# Fitting a Minibinder to a Bacterial DUF1318 Protein

A surface that mixes greasy and charged groups sets two tasks for a binder: to cover the hydrocarbon closely, and to offer partners to the polar groups from which it displaces water. The site on this bacterial DUF1318 domain-containing protein was such a surface, with leucines, valines and a tyrosine lying among aspartates and arginines. A helical minibinder of 65 residues was fitted to it by substitutions chosen by a script, each variant being compared with its parent, the best design up to that point. All structures and changes in binding came from computation, and none was measured.

Target sequence: MLNKSSSLFAALVLGGAACGIKTNQIVIGQKTTLEKQLMGEAEPLSEEQMLVASVRSRGGGVHAGSADDLQSRAIAARRRQLYNRDDIGDLKVAGCLGEARGAILTIRPCDAPSEDLILLRKTLIDQENADRRAIIDWAIGIDPVLTVADRPQIVELYHRLILERAHPGDWYEGTDGTWAKK

Starting binder: QKKSSDSPEARSFLKFLAKRAIRKLKKAGIKPTKEEAVEFFKEIVAELQYEDAPELAEEAYDELS

This is the structural model for those sequences.
């Protein structure tokens, strides 16, 4: 019986579980399992050739009749995130997309984009936000400690992690609701 | 539920998305068959629920060939 309240996960991700020989040292280099999961750095989301694998074979563990498989949906979500990454990045540079609270990618006013670009922005935010939800659902569902009650804190963590990786000039909404550039 | 791309604007945008998908695969070093390109595009837009997505992907593939 897998119990999400297991303390084993907490012990593994806390400084002591990371073999912290220097327990009082401030070192920002250890990521929790959850942080890796959210950012696509944990297996199976970290697979190097994820896009190539999706095109060459659709049978690699995905079952059409089992579309509710949390892991399968998270893998597809990460694959689509990677597929959209360059376009989302370009639109963030242009100021046309920004990072709202709750780890929500949102449209921002920007100079006269073409009609295709206007529609593409809508598609990109819908896809990216759905992909983020699928990854959060997976991270909660496979974790021995996390539950749906933790989702608000998880989305705040996700927002912070996204902002840590944001490029200079990217727009974001801070915890106080104000928009700023990184 | 099911959407149609009967309007010229919707068809143009869906074909734009399909060409975008094919170009990205090629940029990644993948030389897709038409069937592979169609299946990939269907996955990319699955939540948009356009019933004519396969036909538009075939058209986009042919135009880029």
């Amino acid at each position: 019986m897998l119990n999400k309240s297991s303390s084993l996960f907490a012990a593994l991700v806390l400084g002591g579980a990371a073999c912290g020989i220097k327990t009082n040292q401030i070192v920002i280099g250890q990521k929790t399992t959850l942080e890796k999961q959210l950012m696509g750095e944990a297996e199976p989301l970290s697979e190097e050739q994820m896009l190539v694998a999706s095109v060459r074979s659709r049978g690699g563990g995905v079952h059409a009749g089992s579309a509710d498989d949390l892991q399968s949906r998270a893998i597809a979500a990460r694959r689509r995130q990677l597929y959209n990454r360059d376009d989302i990045g370009d639109l963030k540079v242009a100021g046309c997309l920004g990072e709202a609270r709750g780890a929500i990618l949102t449209i921002r006013p920007c100079d006269a984009p073409s009609e295709d670009l206007i529609l593409l922005r809508k598609t990109l935010i819908d896809q990216e936000n759905a992909d983020r939800r699928a990854i959060i659902d997976w991270a909660i569902g496979i974790d021995p400690v996390l539950t749906v009650a933790d989702r608000p804190q998880i989305v705040e963590l996700y927002h912070r992690l996204i902002l840590e990786r944001a490029h200079p000039g990217d727009w974001y909404e801070g915890t106080d609701g104000t928009w700023a550039k990184k | 539920q099911k959407k149609s791309s009967d309007s010229p604007e919707a068809r143009s945008f869906l074909k734009f998305l399909a060409k975008r998908a094919i170009r990205k695969l090629k940029k990644a070093g993948i030389k897709p068959t038409k069937e592979e390109a169609v299946e990939f595009f269907k996955e990319i837009v699955a939540e948009l629920q356009y019933e004519d997505a396969p036909e538009l992907a075939e058209e986009a593939y042919d135009e880029l060939s």

At the outset, the binder's first helix laid F13 and F16 against the target around D116 and L120, while R20 and K24 reached target Y83 and nearby aspartates. Binder L25, I30 and F40 gathered around target V55. On the second helix, E43 and E47 paired with target R79 and R80, respectively.

## Step 1: R20E

The predicted binding call for R20E was a loss. The first-helix arginine had rested against target Y83 and L120, hydrogen-bonded to N84 and formed a salt bridge with D87. Glutamate only grazed Y83, and binder F13 and F16 lost hold of target D116 as well. A shorter side chain of opposite charge probably could neither span the hydrophobic surface nor sit comfortably near D87. The substitution was discarded.

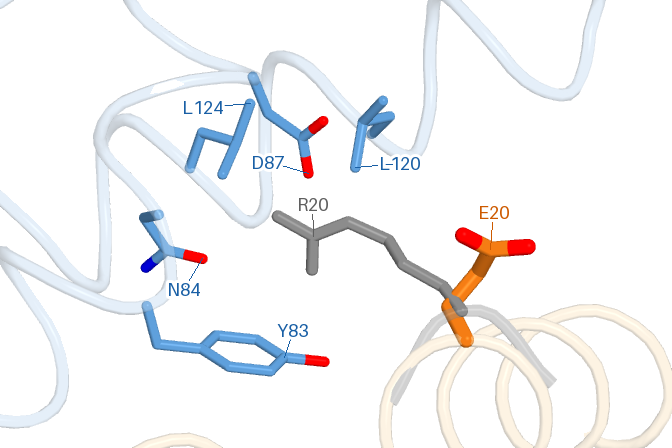
R20E is shown with the old side chain in gray, the new one in orange, and target Y83, N84, D87, L120 and L124 in blue. In every panel, a dashed line is a polar contact in that particular model; the text follows the consensus of the predictions, so the two can differ.

## Step 2: F16N

Variant F16N had far lower predicted affinity than the parent. The phenylalanine, one turn before R20, had lain against target D116 and L120. With asparagine the binder could not be placed reliably, so the new contacts were unknown. A small polar amide would be a poor cover for a leucine, which plausibly explained the result. The parent stayed.

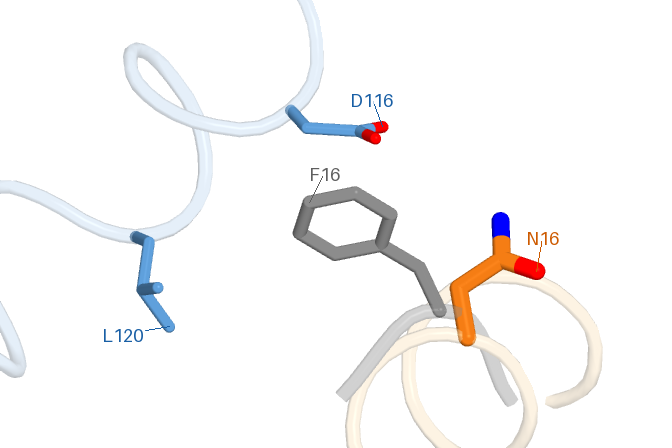
F16N is shown beside target D116 and L120.

## Step 3: F16L

Where F16L was made, the binder's predicted affinity climbed. Leucine preserved the contacts with target D116 and L120 and added L119. Elsewhere, binder K27 gained a salt bridge to target D86, and L25 and F40 reached V52, although F13 lost some contacts and A21 its backbone hydrogen bond to Y83.

Leucine and asparagine are similar in size, so their contrast suggested that this position needed hydrocarbon, with a branched chain fitting the target's leucines better than a flat ring. F16L was carried forward.

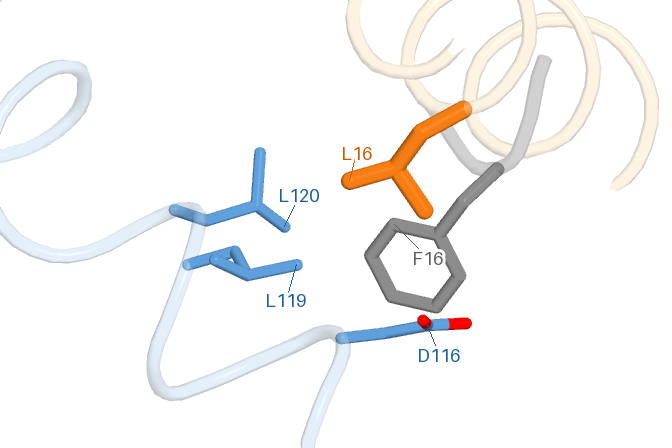
F16L is shown beside target D116, L119 and L120.

## Step 4: L25A and K31Q

For L25A with K31Q, the computed verdict was a gain. Binder L25, late in the first helix, had touched target V52 and V55, and K31, in the following loop, had made a backbone hydrogen bond with R56. Neither replacement kept a lasting contact. The binder settled into a different position, with E47 now lying against target R80 and F40 leaving L51 and V52.

Removing bulk may have allowed a better seating, but neither substitution was tested alone. Both entered the parent.

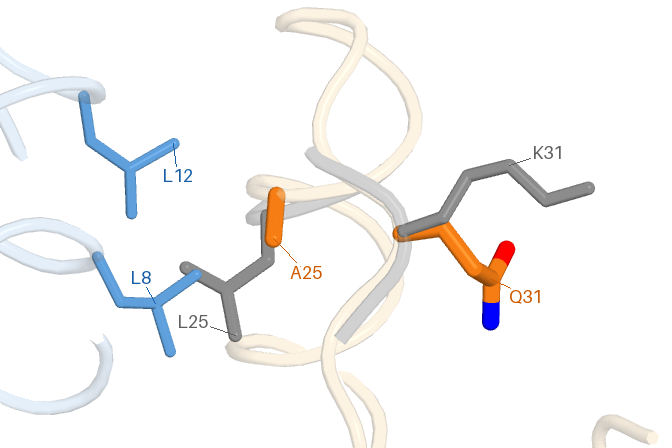
L25A and K31Q are shown with target L8 and L12, the old binder overlaid on the new pose.

## Step 5: A25S, E36D and L48Y

The variant carrying A25S, E36D and L48Y fell far below the parent in predicted affinity. Binder positions 25 and 36 had no stable target contact before or after. In the second helix, L48 had brushed target T123 and Q127; tyrosine leaned on T123 and hydrogen-bonded to Q127. Meanwhile, binder R20 lost its contact with L120, and E47 no longer lay closely against R80.

The new hydrogen bond may have come at the expense of better contacts. Serine and aspartate also favor helices less than the residues they replaced. All three substitutions were dropped.

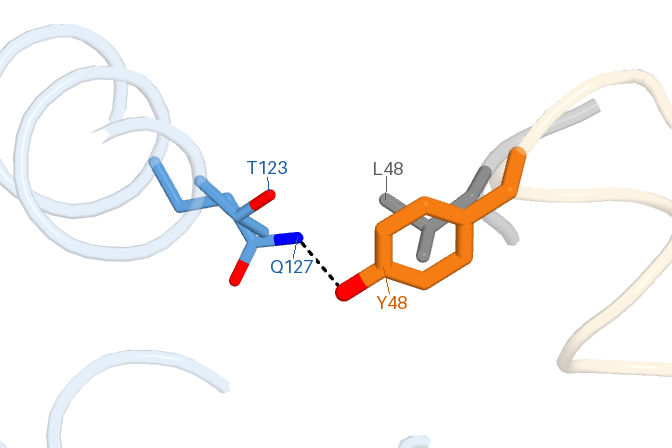
L48Y is shown beside target T123 and Q127.

## Step 6: F13I and I30V

With F13I and I30V, modelled affinity dropped steeply. In the parent, binder F13 only skimmed target L119, L120 and T123, and loop residue I30 had no persistent contact. The variant yielded no trustworthy binding arrangement. Such faint contacts did not explain so large an effect, and the parent was retained.

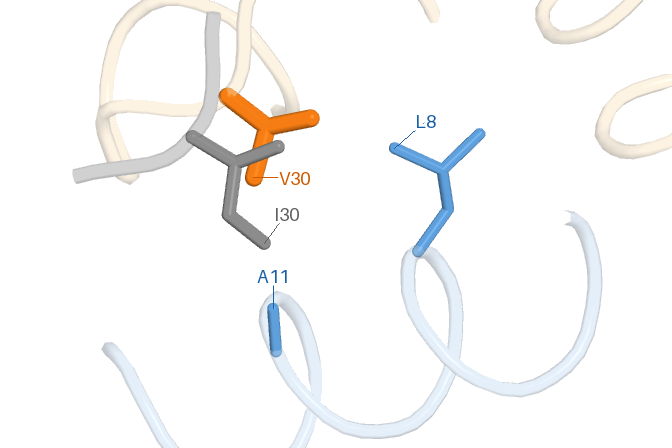
I30V is shown with target L8 and A11.

## Step 7: F13N and E47R

The prediction for F13N with E47R was a large loss. Asparagine skimmed the same target residues as F13 had. Binder E47, however, had formed a salt bridge with target R80, and arginine put a like charge there while touching A76 and pairing with D131. The binder moved, costing R20 its contacts with Y83 and N84, and K24 its bridge to D86.

Repulsion from R80 was a reasonable explanation, though F13N could have contributed. Neither substitution was kept.

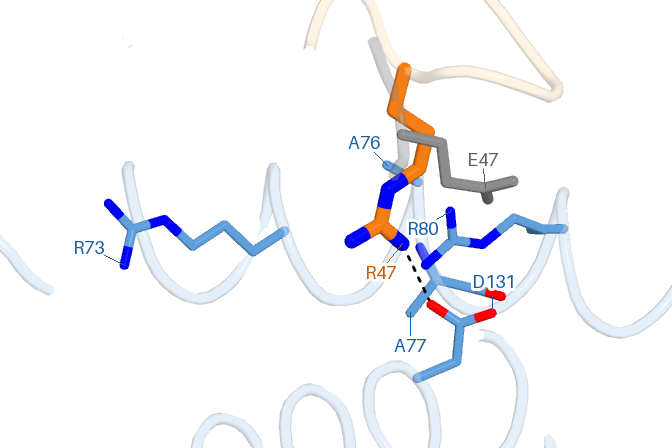
E47R is shown with target R73, A76, A77, R80 and D131, the old binder overlaid on the new pose.

## Step 8: K42E and D52N

The K42E and D52N variant was higher in predicted affinity than the parent. Neither binder position, one in the second helix and one in a later loop, engaged the target before or after, so contacts did not account for the gain. The pair made the binder more negative overall and might have altered its internal electrostatics. Both were carried forward.

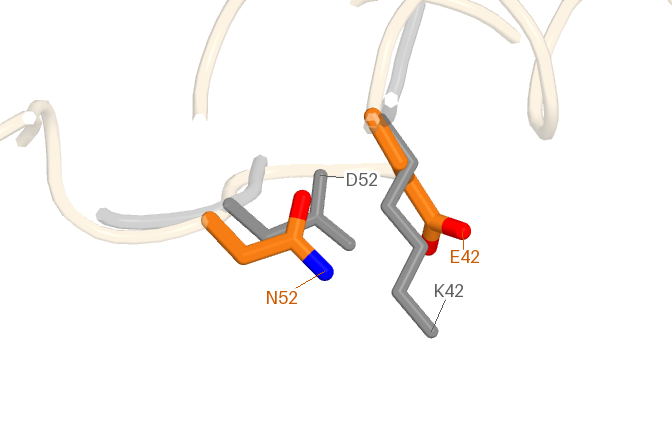
K42E and D52N are shown with no target residue near enough to be drawn.

## Step 9: F40M

Where F40M was introduced, predicted affinity was roughly preserved. The second-helix phenylalanine had rested on target Y83, whereas methionine found no regular partner. That ring contact apparently contributed little in this parent, or a flexible hydrophobic chain compensated in some other way. F40 remained.

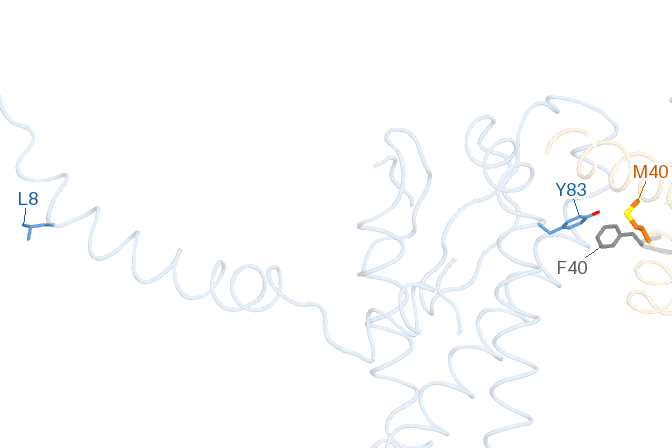
F40M is shown with target L8 and Y83.

## Step 10: L16K, K24R and F41Q

The computed result for L16K, K24R and F41Q together was a severe loss. Binder L16 had covered target D116, L119 and L120. K24 had lain along Y83, hydrogen-bonded to its backbone and bridged to D86 and D87, while F41 had no sustained target contact. No dependable complex emerged for the variant.

A charge among the target's leucines would be costly, in keeping with the result for asparagine at position 16. Yet arginine might also have disturbed the geometry at position 24, or glutamine the binder's own packing. The set was rejected.

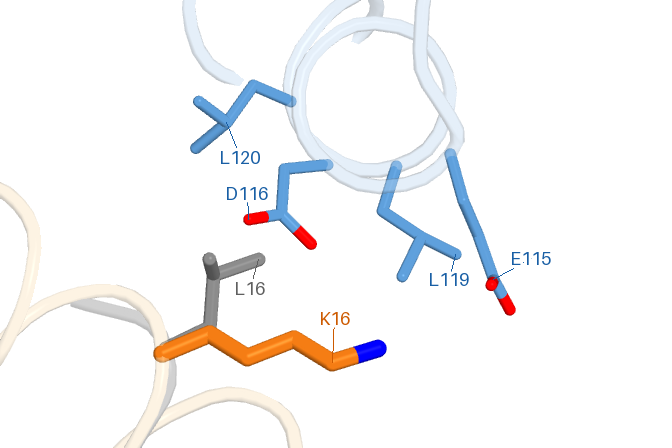
L16K is shown with target E115, D116, L119 and L120, the variant overlaid on the earlier design's pose.

## Step 11: F40W

Variant F40W was similar to the parent in predicted affinity. The larger ring gave up the contact with target Y83 and lightly touched V55 and R56 as the binder repositioned. Taken with methionine, this suggested that the position accepted large hydrophobic side chains of different shapes. The parent was unchanged.

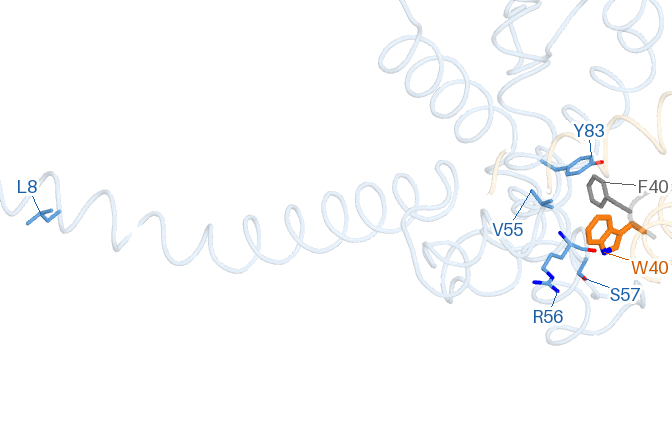
F40W is shown with target L8, V55, R56, S57 and Y83.

## Step 12: L17Y and F40V

With L17Y and F40V in place, expected affinity fell sharply. In the binder's first helix, tyrosine pressed against target L120, which L17 had only grazed, but neighboring L16 lost L119. Valine at position 40 contacted target R58 instead of Y83.

Losing Y83 alone seemed insufficient, since methionine and tryptophan had lost it too. Tyrosine may have crowded L16, or valine may have been too small or too poor a helix former. Both were discarded.

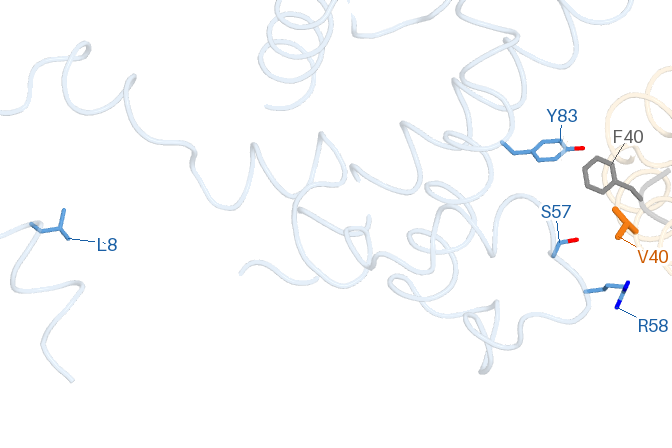
F40V is shown with target L8, S57, R58 and Y83.

## Step 13: S7T, Q49G and S65N

The predicted call for S7T, Q49G and S65N was a gain. All three lay outside the binder's helices and had no enduring target contact in either form. New contacts appeared elsewhere: binder A25 met target V55, I30 met V52, and E39 hydrogen-bonded to S57. The effect was presumably indirect, perhaps through backbone freedom at the glycine, but could not be assigned to one substitution. All three joined the parent.

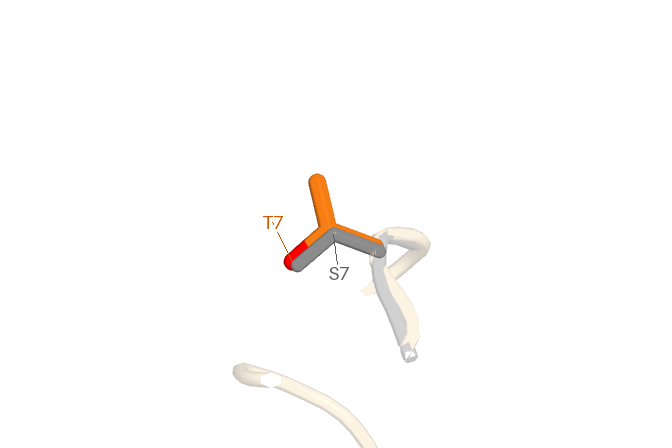
S7T is shown with the old binder overlaid on the new pose and no target residue near enough to be drawn.

## Step 14: K24L and F40G

The variant combining K24L and F40G was far lower in predicted affinity. Binder K24 had held target Y83 and D87, and F40 by now touched V55, R56, S57 and Y83. The variant's placement was too uncertain to interpret. Leucine could not supply lysine's salt bridge or side-chain hydrogen bond, while glycine removed the ring and would tend to loosen the helix. Either might have sufficed, and neither was kept.

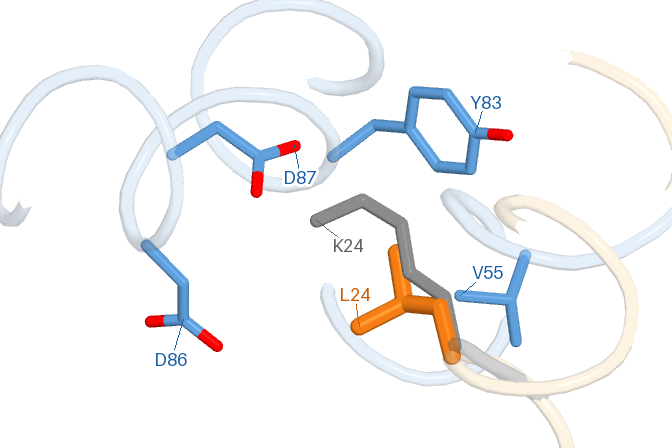
K24L is shown with target V55, Y83, D86 and D87, the variant overlaid on the earlier design's pose.

## Step 15: A21V and E39H

Where A21V and E39H were made, modelled affinity declined. Binder A21 had just touched target Y83, and valine made only light contact with Y83 and L12. Histidine lost the hydrogen bond from E39 to target S57 and merely brushed S5. As the binder shifted, I44 gained Y83, but A25 left V55 and I30 left V52 and R56. The missing hydrogen bond or the added bulk at position 21 could have unseated this side of the interface. The parent stood.

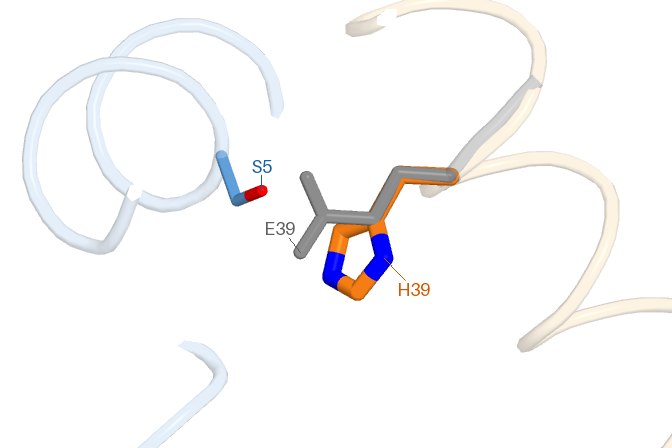
E39H is shown with target S5, the old binder overlaid on the new pose.

## The resulting design

The best design was the parent established in step 13, carrying S7T, F16L, L25A, K31Q, K42E, Q49G, D52N and S65N. Its predicted binding was far better than that of the starting binder, and its interface was modelled with confidence.

Final binder: QKKSSDTPEARSFLKLLAKRAIRKAKKAGIQPTKEEAVEFFEEIVAELGYENAPELAEEAYDELN

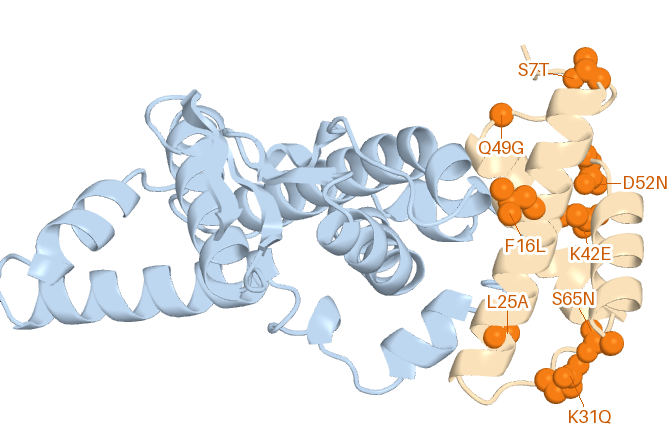
The final complex is shown with the target in pale blue, the binder in pale orange, and side chains that differ from the start as orange spheres.

## What the predictions favored at this site

The clearest preferences lay on the binder's first helix. Position 16 favored a hydrophobic side chain against target L120, with leucine ahead of phenylalanine and asparagine far behind. Position 20 favored arginine over glutamate, apparently because it could both cover Y83 and L120 and bond with N84 and D87. K24 and K27 supplied further positive charge for target D87 and D86, though neither was varied alone.

On the second helix, the best model used acidic side chains: E47 against target R80, and E39 and E43 at S57. Position 40 accepted phenylalanine, methionine or tryptophan, while A25 and I30 provided modest hydrophobic contacts with target V55 and V52.

The predictions argued against asparagine at position 16 and a negative charge at position 20. Less directly, because other substitutions accompanied them, they discouraged lysine at 16, replacing F13 or K24, shrinking F40, and bringing a positive charge up to target R80. A new hydrogen bond or salt bridge was no assurance of a predicted gain when established contacts were lost along with it.